# Tuning an antibody against the endoribonuclease YoeB

The starting design is an antibody Fv modelled against YoeB, an endoribonuclease from an unclassified Synechococcus. It sits across the target's strands and neighbouring helices, with VH supplying most of the interface. All structures and outcomes here are predictions, with no affinity measurements behind them.

Target sequence: MWRLLFTKDAEKDMANLFSVAPSTRKKVLELLQTIQEDPRRPPYKALKGDLKGALSRRVNHKHRLVYEILPEEKLVKMIPALTHYGD

Starting design: VH: QVQLVQSGAEVKKPGASVKVSCKASGYTYKNDEMNWMRQAPGQGLEWMGWIEILVGLPTYADKFQGRVTFTLDTSISTAYMELSRLRSDDTAVYYCARMRILSRGDPQQNEIWGQGTLVTVSS VL: DVVMTQSPLSLPVTLGQPASISCRSSQSLLYAGGKSLLHWYLQKPGQSPQLLIYLASTRASGVPDRFSGSGSGTDFTLKISRVEAEDVGVYYCMQTLQVPETFGQGTKLEIK

Computed backbone of the complex, before any changes:
């Protein structure tokens, strides 16, 4: 099972997401559980540009979880999900 | 000076539930997991699961799935383990332990354990 | 589940002499990066367990250098170069590669 590591900015994003709605919190927890079980299990979107190598998963119409897989450490690094251009 | 202080010993009857608290004081690292273990009298350690501290996401050992619940109250820096439908073979000392998640290249790993909570299940 | 087997289960040692504890896993504990997810704990009498060694060979903070860990894959060894009175207790190996995480049965070290 993969362990989660949150950057400081990702910690802030998680707090914001958890304050949106109970259904948003529930969806975030389901996605994090999926990431811990298999961070490459579809569906996901591979990001481009400055975030090349990162993956993302949709939380709702406004928000996505963004993460990087660190296979040598068996970690998933959660990174800030704010704002790059829609979903 | 990081400490984990657990709630006191409990005596329960079969079929009851118990809720053990584990309060962190001093330093708290948000990328930690609170692990729960138990140790039956005169026996070895058994891992029960963990809860990821930042978001409160639990992972349970299959043996305890459906009977154990891990929760957090971050306002008082406290983790909880609740075990339901107790049996006599649930008699054990229950431990919480906080593990810091280290990225590649960190020089050390340090764990802090609570003092243990004896739960006795008898009719 | 990964079964962890320790040997010996009881280890009487003369003060100042070396001690060696074996741990064997039912499956390889190697992961990417060539590290083994095997850790050693000491539980002193009346105390909670404390981490001694992680990733097979790395000493935890504050652990004396008379403790050393070695091994890879399925076979691991904890050594104490000179046993001191404070080393008395039960030693456990633990694997963290697979859920459920599992401990060995323990090795009780005593001064004879």
């Amino acid at each position: 099972m993969w362990r989660l590591l949150f950057t400081k900015d990702a910690e802030k994003d998680m707090a914001n997401l958890f304050s949106v709605a109970p259904s948003t919190r529930k969806k975030v927890l389901e996605l994090l559980q999926t990431i811990q079980e298999d961070p490459r299990r579809p569906p996901y979107k591979a990001l481009k540009g400055d975030l090349k190598g990162a993956l993302s998963r949709r939380v709702n119409h406004k928000h996505r979880l963004v993460y990087e897989i660190l296979p040598e450490e068996k970690l998933v690094k959660m990174i800030p999900a704010l704002t790059h251009y829609g979903d | 000076q990081v400490q984990l202080v657990q709630s006191g010993a409990e005596v329960k009857k079969p079929g009851a539930s118990v809720k053990v608290s584990c309060k962190a004081s001093g330093y708290t690292y948000k990328n930690d997991e609170m692990n729960w273990m138990r140790q039956a009298p005169g026996q070895g350690l058994e891992w029960m699961g963990w809860i990821e501290i930042l978001v409160g996401l639990p992972t349970y050992a299959d043996k305890f799935q459906g009977r154990v619940t891990f929760t957090l109250d971050t306002s008082i820096s406290t983790a909880y383990m609740e075990l339901s439908r107790l049996r006599s073979d649930d008699t054990a000392v229950y431990y919480c332990a906080r593990m810091r998640i280290l990225s590649r290249g960190d020089p050390q790993q340090n764990e802090i354990w609570g003092q243990g909570t004896l739960v006795t299940v008898s009719s | 589940d990964v079964v962890m087997t320790q040997s010996p289960l009881s280890l009487p040692v003369t003060l100042g002499q070396p001690a060696s504890i074996s741990c064997r896993s039912s499956q390889s504990l190697l992961y990417a990066g060539g590290k083994s997810l095997l850790h050693w704990y000491l539980q002193k009498p009346g105390q909670s367990p404390q981490l001694l060694i992680y990733l097979a060979s790395t000493r935890a903070s504050g652990v004396p250098d008379r403790f050393s860990g070695s091994g890879s894959g399925t076979d691991f060894t904890l050594k104490i170069s000179r046993v001191e009175a404070e080393d008395v207790g039960v030693y456990y190996c633990m694997q963290t590669l697979q859920v459920p995480e599992t401990f060995g049965q323990g090795t009780k070290l005593e001064i004879k």

Numbering runs sequentially along each chain. Antibody residues carry a VH or VL prefix, and the rest belong to YoeB.

In CDR-H2, VH L54, VH V55 and VH L57 cover a largely hydrophobic patch that includes F6, M14, F18, L29 and L32. In CDR-H1, VH K30 pairs with E11, and VH N31 hydrogen-bonds to a target strand. On that strand, R3 lies against VH W50 and forms salt bridges with VH E33 and VL E101. VL Y31 and VH R104 meet the target around E73.

## Trial 1: VH W50E and VH R104N

Together, VH W50E and VH R104N are predicted to bind far more weakly than the parent sequence, meaning the best design so far. In the parent, the tryptophan rests against M1 and R3, and the CDR-H3 arginine against E73. The variant cannot be placed reliably on YoeB. Losing the surface of these large side chains may be the cause, but their effects cannot be separated.

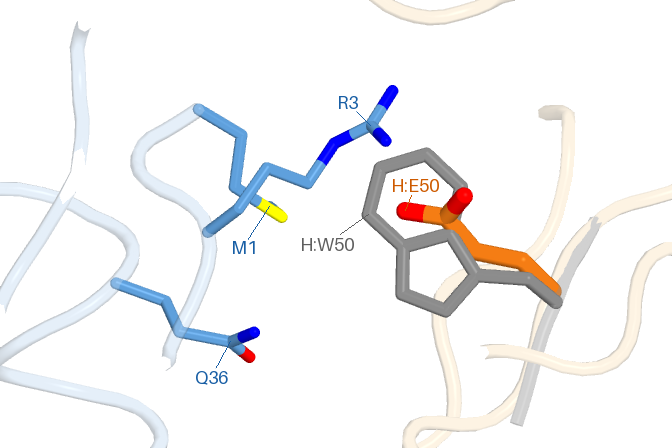
VH W50E, laid onto the parent's pose near M1, R3 and Q36, with the old side chain gray, the new one orange and target residues blue. Here and below, any dashes link polar atoms that lie close in one sampled model; the description keeps to bonds found in a majority of the models.

## Trial 2: VL Y31F

VL Y31F scores below the parent sequence. This CDR-L1 tyrosine lies against E72 and E73, whereas phenylalanine contacts P71 and K74. The change removes only a hydroxyl, which suggests that this polar stretch prefers a ring able to donate a hydrogen bond.

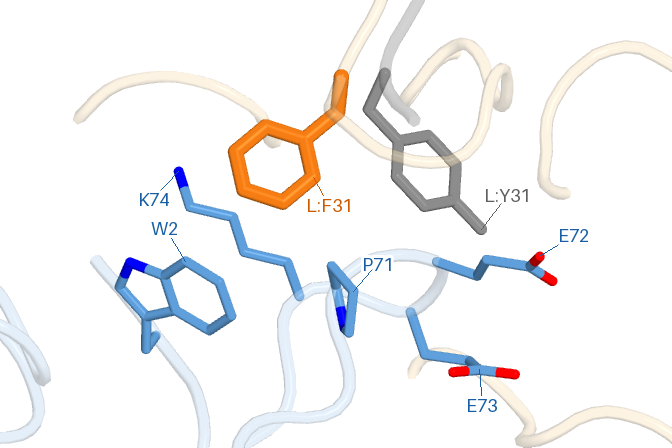
VL Y31F beside target residues P71, E72, E73 and K74.

## Trial 3: VH E33F and VH V55L

Combining VH E33F with VH V55L is predicted to be strongly deleterious, and no dependable pose emerges. Phenylalanine cannot replace the glutamate's salt bridge to R3, while leucine may crowd the space that valine fills among F6, M14, F18, L29 and L32. Either change could be responsible.

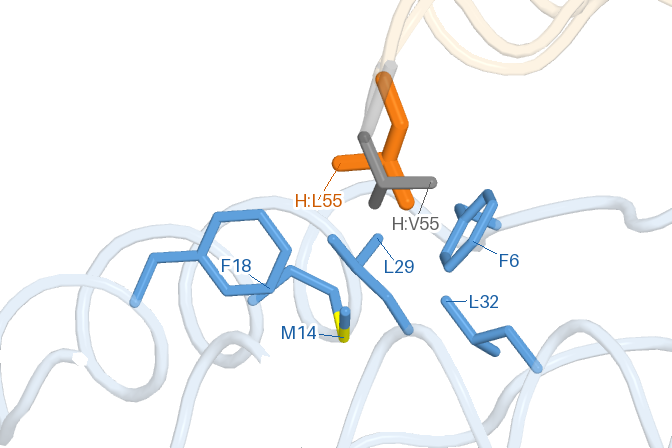
VH V55L among target residues F6, M14, F18, L29 and L32.

## Trial 4: VH E33D

VH E33D is predicted to be neutral, so the parent sequence stays. The shorter acid keeps the salt bridge to R3 but no longer packs against it. Nearby, VH N35 gains a hydrogen bond to R3, and contacts around L5, F6 and M14 reshuffle. Charge seems to matter more here than exact length.

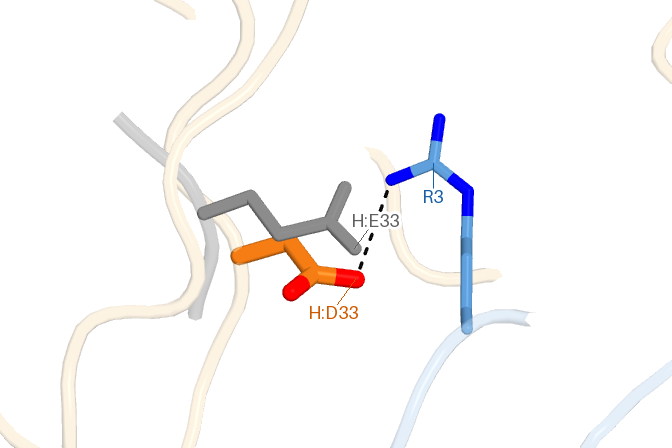
VH E33D next to target residue R3.

## Trial 5: VH E52M and VH L57Y

The variant carrying VH E52M and VH L57Y scores far below the parent sequence. The original glutamate only grazes F6, while the leucine nestles against L29, L32 and Q33 on a helix. Tyrosine may be too bulky there, although the new pose is uncertain and methionine could also contribute.

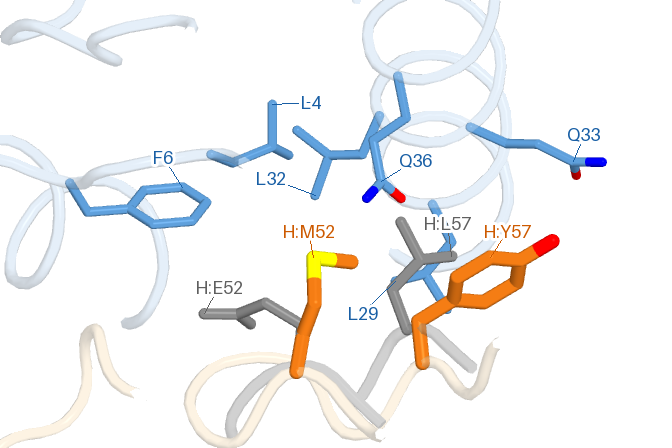
VH L57Y and VH E52M with target residues L4, F6, L29, L32, Q33 and Q36.

## Trial 6: VH N31M and VL A32K

With VH N31M and VL A32K, the antibody is predicted to bind much more weakly. The asparagine contacts L5 and F6 and hydrogen-bonds to the F6 backbone, and the alanine sits at the fringe of P71 and E72. Methionine lacks the amide and lysine needs more room, but without a trustworthy pose these remain possible explanations.

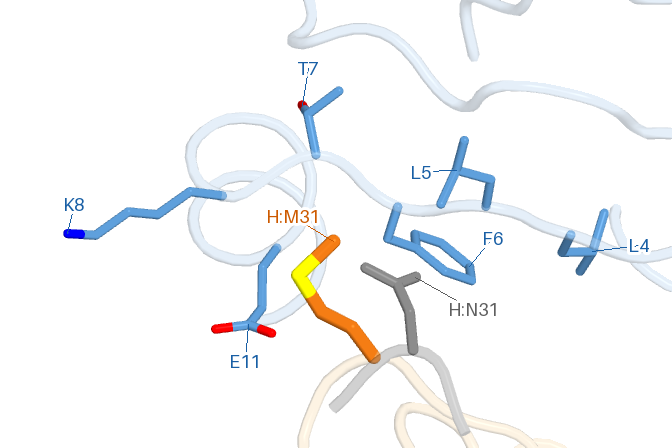
VH N31M alongside target residues L4 to K8 and E11.

## Trial 7: VL E101G

VL E101G is predicted to be highly deleterious. Glycine removes the CDR-L3 carboxylate that pairs with R3, and the antibody no longer settles into a clear position. The remaining acid, VH E33, is apparently not enough, though added loop flexibility could also play a part.

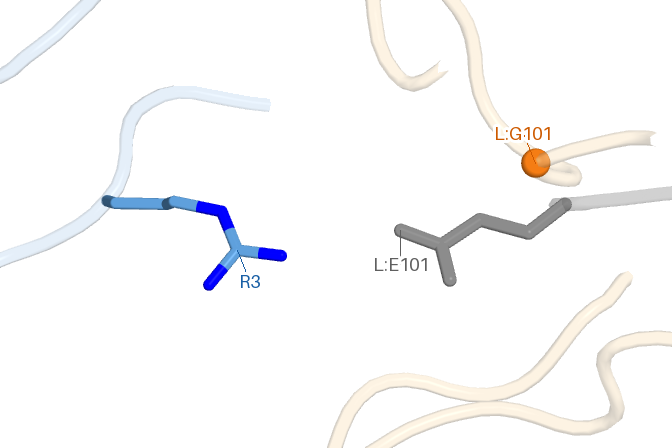
VL E101G next to target residue R3.

## Trial 8: VH N31S and VL V99P

VH N31S plus VL V99P scores far below the parent sequence, leaving the pose unresolved. Serine may be too short to reach the F6 backbone as asparagine does. The valine only brushes M1, but proline could reshape the loop that presents VL E101 to R3.

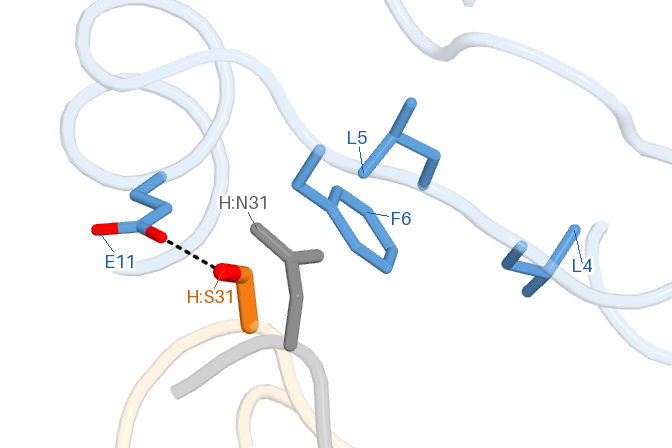
VH N31S near target residues L4, L5, F6 and E11.

## Trial 9: VH V55N

VH V55N is predicted to bind far more weakly. Valine sits in the middle of the hydrophobic patch, and with asparagine there is no convincing placement. The likely problem is burying a polar amide among side chains that offer little hydrogen bonding in return.

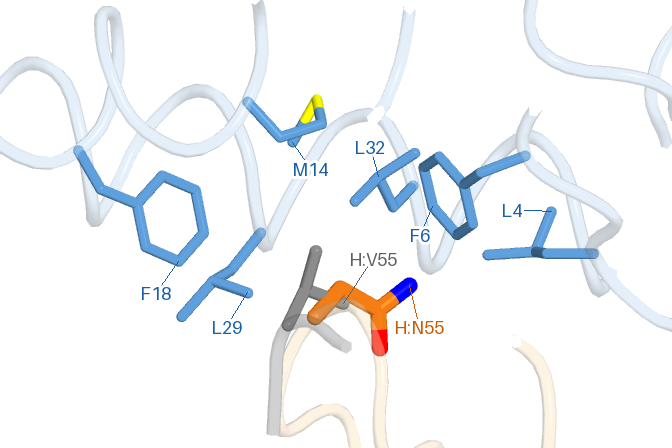
VH V55N, laid onto the parent's pose among F6, M14, F18, L29 and L32.

## Trial 10: VH L57I and VH I101Y

Pairing VH L57I with VH I101Y is predicted to be strongly deleterious. Isoleucine branches closer to the backbone than leucine and may fit poorly against L29, L32 and Q33. VH I101 has no consistent target contact in the parent, but tyrosine could disturb CDR-H3. The variant's structure is too uncertain to decide between these.

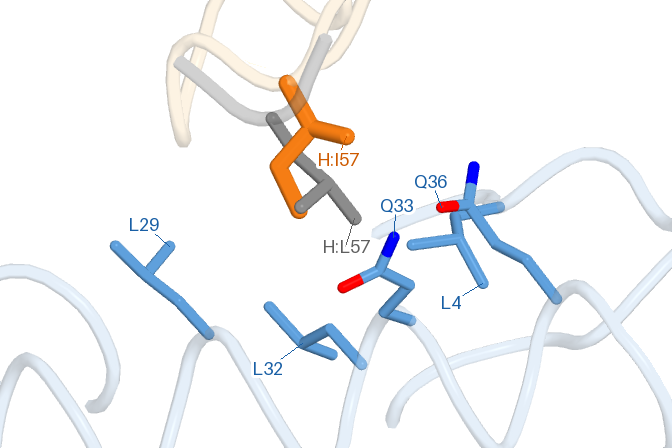
VH L57I facing target residues L4, L29, L32, Q33 and Q36.

## Trial 11: VH E33D and VH W50Q

VH E33D with VH W50Q scores far below the parent sequence and yields no reliable pose. Since the aspartate is neutral alone in trial 4, suspicion falls on losing the tryptophan. Its broad ring probably supports R3 in a way that glutamine, or the glutamate of trial 1, cannot.

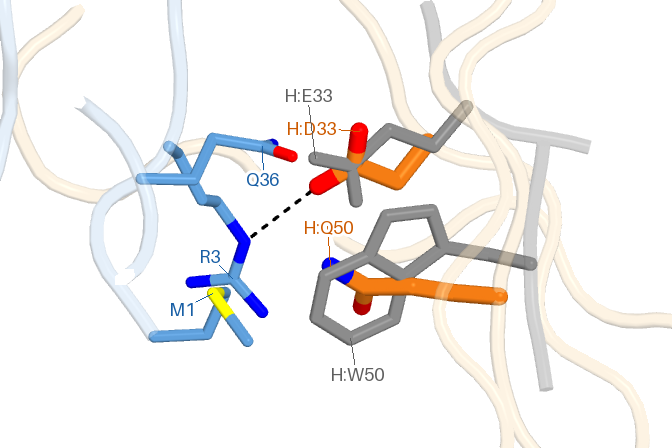
VH W50Q and VH E33D near target residues M1, R3 and Q36.

## Trial 12: VH E52N and VL Q98E

Together, VH E52N and VL Q98E are predicted to be beneficial, and both enter the parent sequence. The VH change trades a glancing contact with F6 for one with L4, while neither residue at VL 98 engages the target steadily. Removing a charge beside the hydrophobic patch might help, but the contacts do not explain the gain.

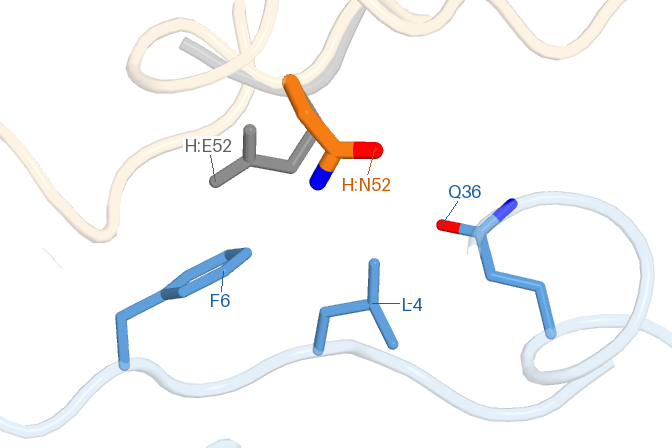
VH E52N near target residues L4, F6 and Q36.

## Trial 13: VL Y31W and VL E98Y

With VL Y31W and VL E98Y, the design is predicted to bind more tightly than the new parent sequence, and both are carried forward. In the parent, VL Y31 lies along P71 to K74. Tryptophan contacts W2 and K74 and hydrogen-bonds to the P71 backbone, while VL L97 also picks up K74.

This fits the idea from trial 2 of a ring with a hydrogen-bond donor. VL Y98 makes no lasting target contact, but an indirect contribution cannot be excluded.

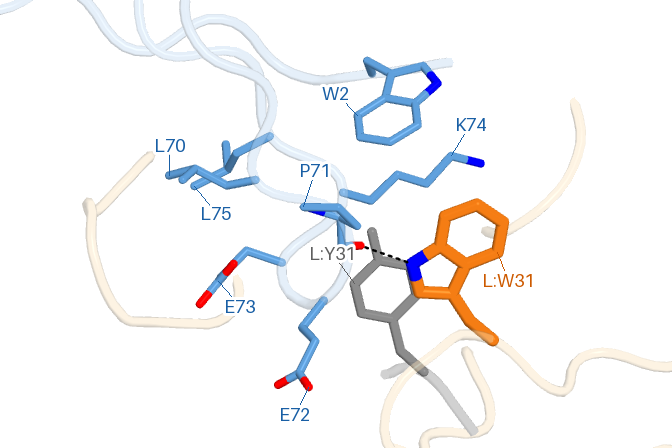
VL Y31W beside target residues W2 and L70 to L75.

## Trial 14: VH N31F

VH N31F scores far below the parent sequence, with no well-defined pose. A bulky, nonpolar ring replaces the amide that fits against L5 and bonds to the F6 backbone. This single change supports what trials 6 and 8 only suggest: the strand seems to need asparagine's particular size and polarity.

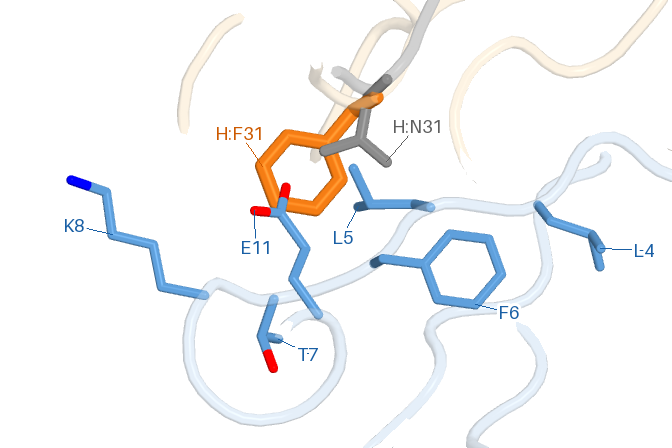
VH N31F alongside target residues L4 to K8 and E11.

## Trial 15: VH G105E

VH G105E is predicted to bind more tightly and joins the parent sequence. Where glycine has no stable contact, glutamate reaches from CDR-H3 to form a salt bridge with K77. Its neighbour VH R104 gains a salt bridge to E72 and a backbone hydrogen bond to E73, and VH L57 adds Q36. Some packing against M1 and W2 is lost, but the new charge pairs appear to outweigh it.

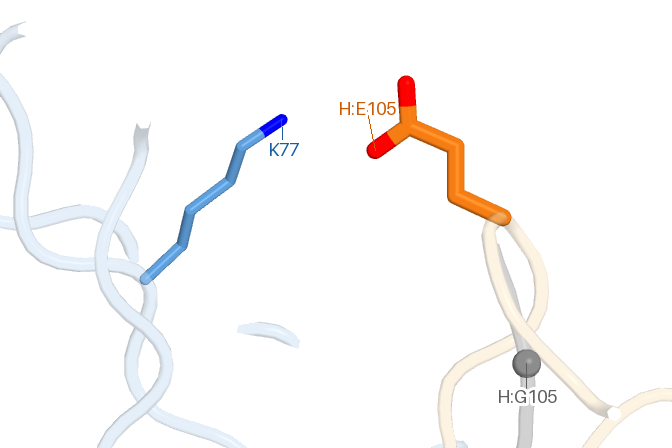
VH G105E near target residue K77, with the old binder laid onto the new pose.

## Trial 16: VL T96E

VL T96E is predicted to be neutral and is not kept. Glutamate retains the threonine's backbone hydrogen bond to R3 and adds packing and a salt bridge. With VH E33 and VL E101 already there, R3 may have little to gain from another acid.

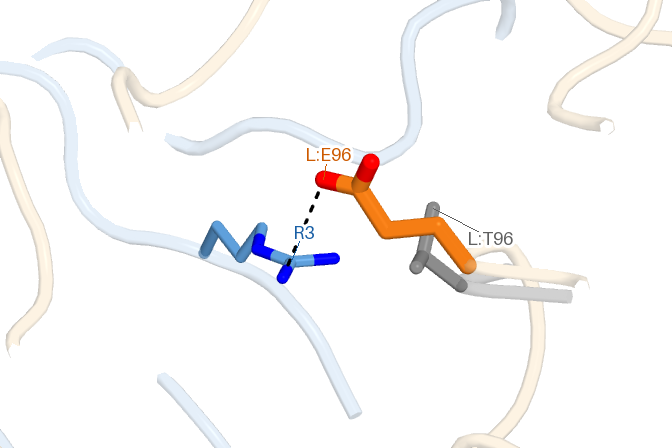
VL T96E next to target residue R3.

## Trial 17: VH G56A

VH G56A scores about level with the parent sequence, which stays unchanged. Both glycine and alanine only skim R25, so the added methyl in CDR-H2 seems to make little difference.

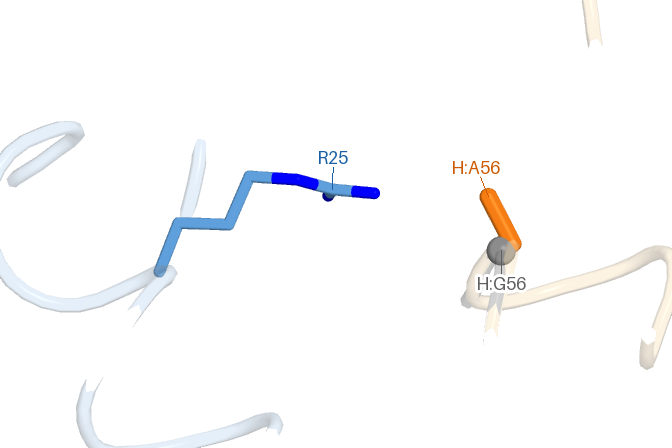
VH G56A next to target residue R25.

## What YoeB wants from a binder

The best design comes from trial 15 and is predicted to bind far more tightly than the start. It carries VH E52N, VH G105E, VL Y31W and VL Q98Y.

Final design: VH: QVQLVQSGAEVKKPGASVKVSCKASGYTYKNDEMNWMRQAPGQGLEWMGWINILVGLPTYADKFQGRVTFTLDTSISTAYMELSRLRSDDTAVYYCARMRILSREDPQQNEIWGQGTLVTVSS VL: DVVMTQSPLSLPVTLGQPASISCRSSQSLLWAGGKSLLHWYLQKPGQSPQLLIYLASTRASGVPDRFSGSGSGTDFTLKISRVEAEDVGVYYCMQTLYVPETFGQGTKLEIK

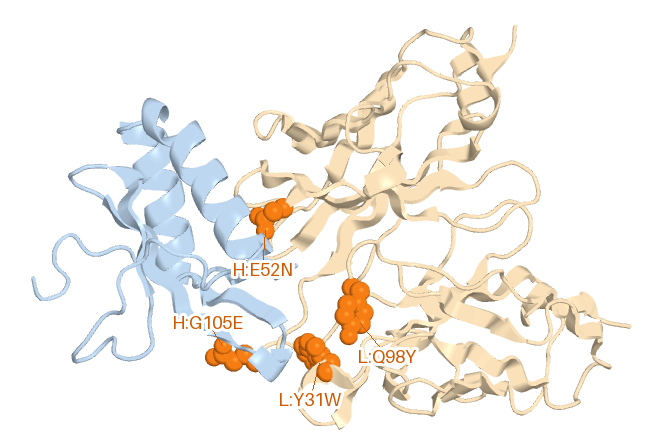
The final complex, with YoeB pale blue, the antibody pale orange and side chains that differ from the start as orange spheres.

The predictions favor surrounding R3 with acids at VH 33 and VL 101 and a tryptophan at VH 50. They also favor asparagine at VH 31 for the F6 backbone, and aliphatic side chains over the hydrophobic patch, particularly valine at VH 55 and probably leucine at VH 57.

Toward E72, E73 and K77, the preference is for complementary charges, supplied by VH R104 and VH E105. VL 31 appears to suit a ring that can donate a hydrogen bond, and in the final model its tryptophan bonds to the E73 backbone.

The same predictions argue against removing the acids or the ring around R3, putting a polar group into the hydrophobic patch, or replacing VH N31 with something bulky. They favor keeping that core intact and pairing unmet target charges, such as K77, over adding partners to a charge that is already satisfied.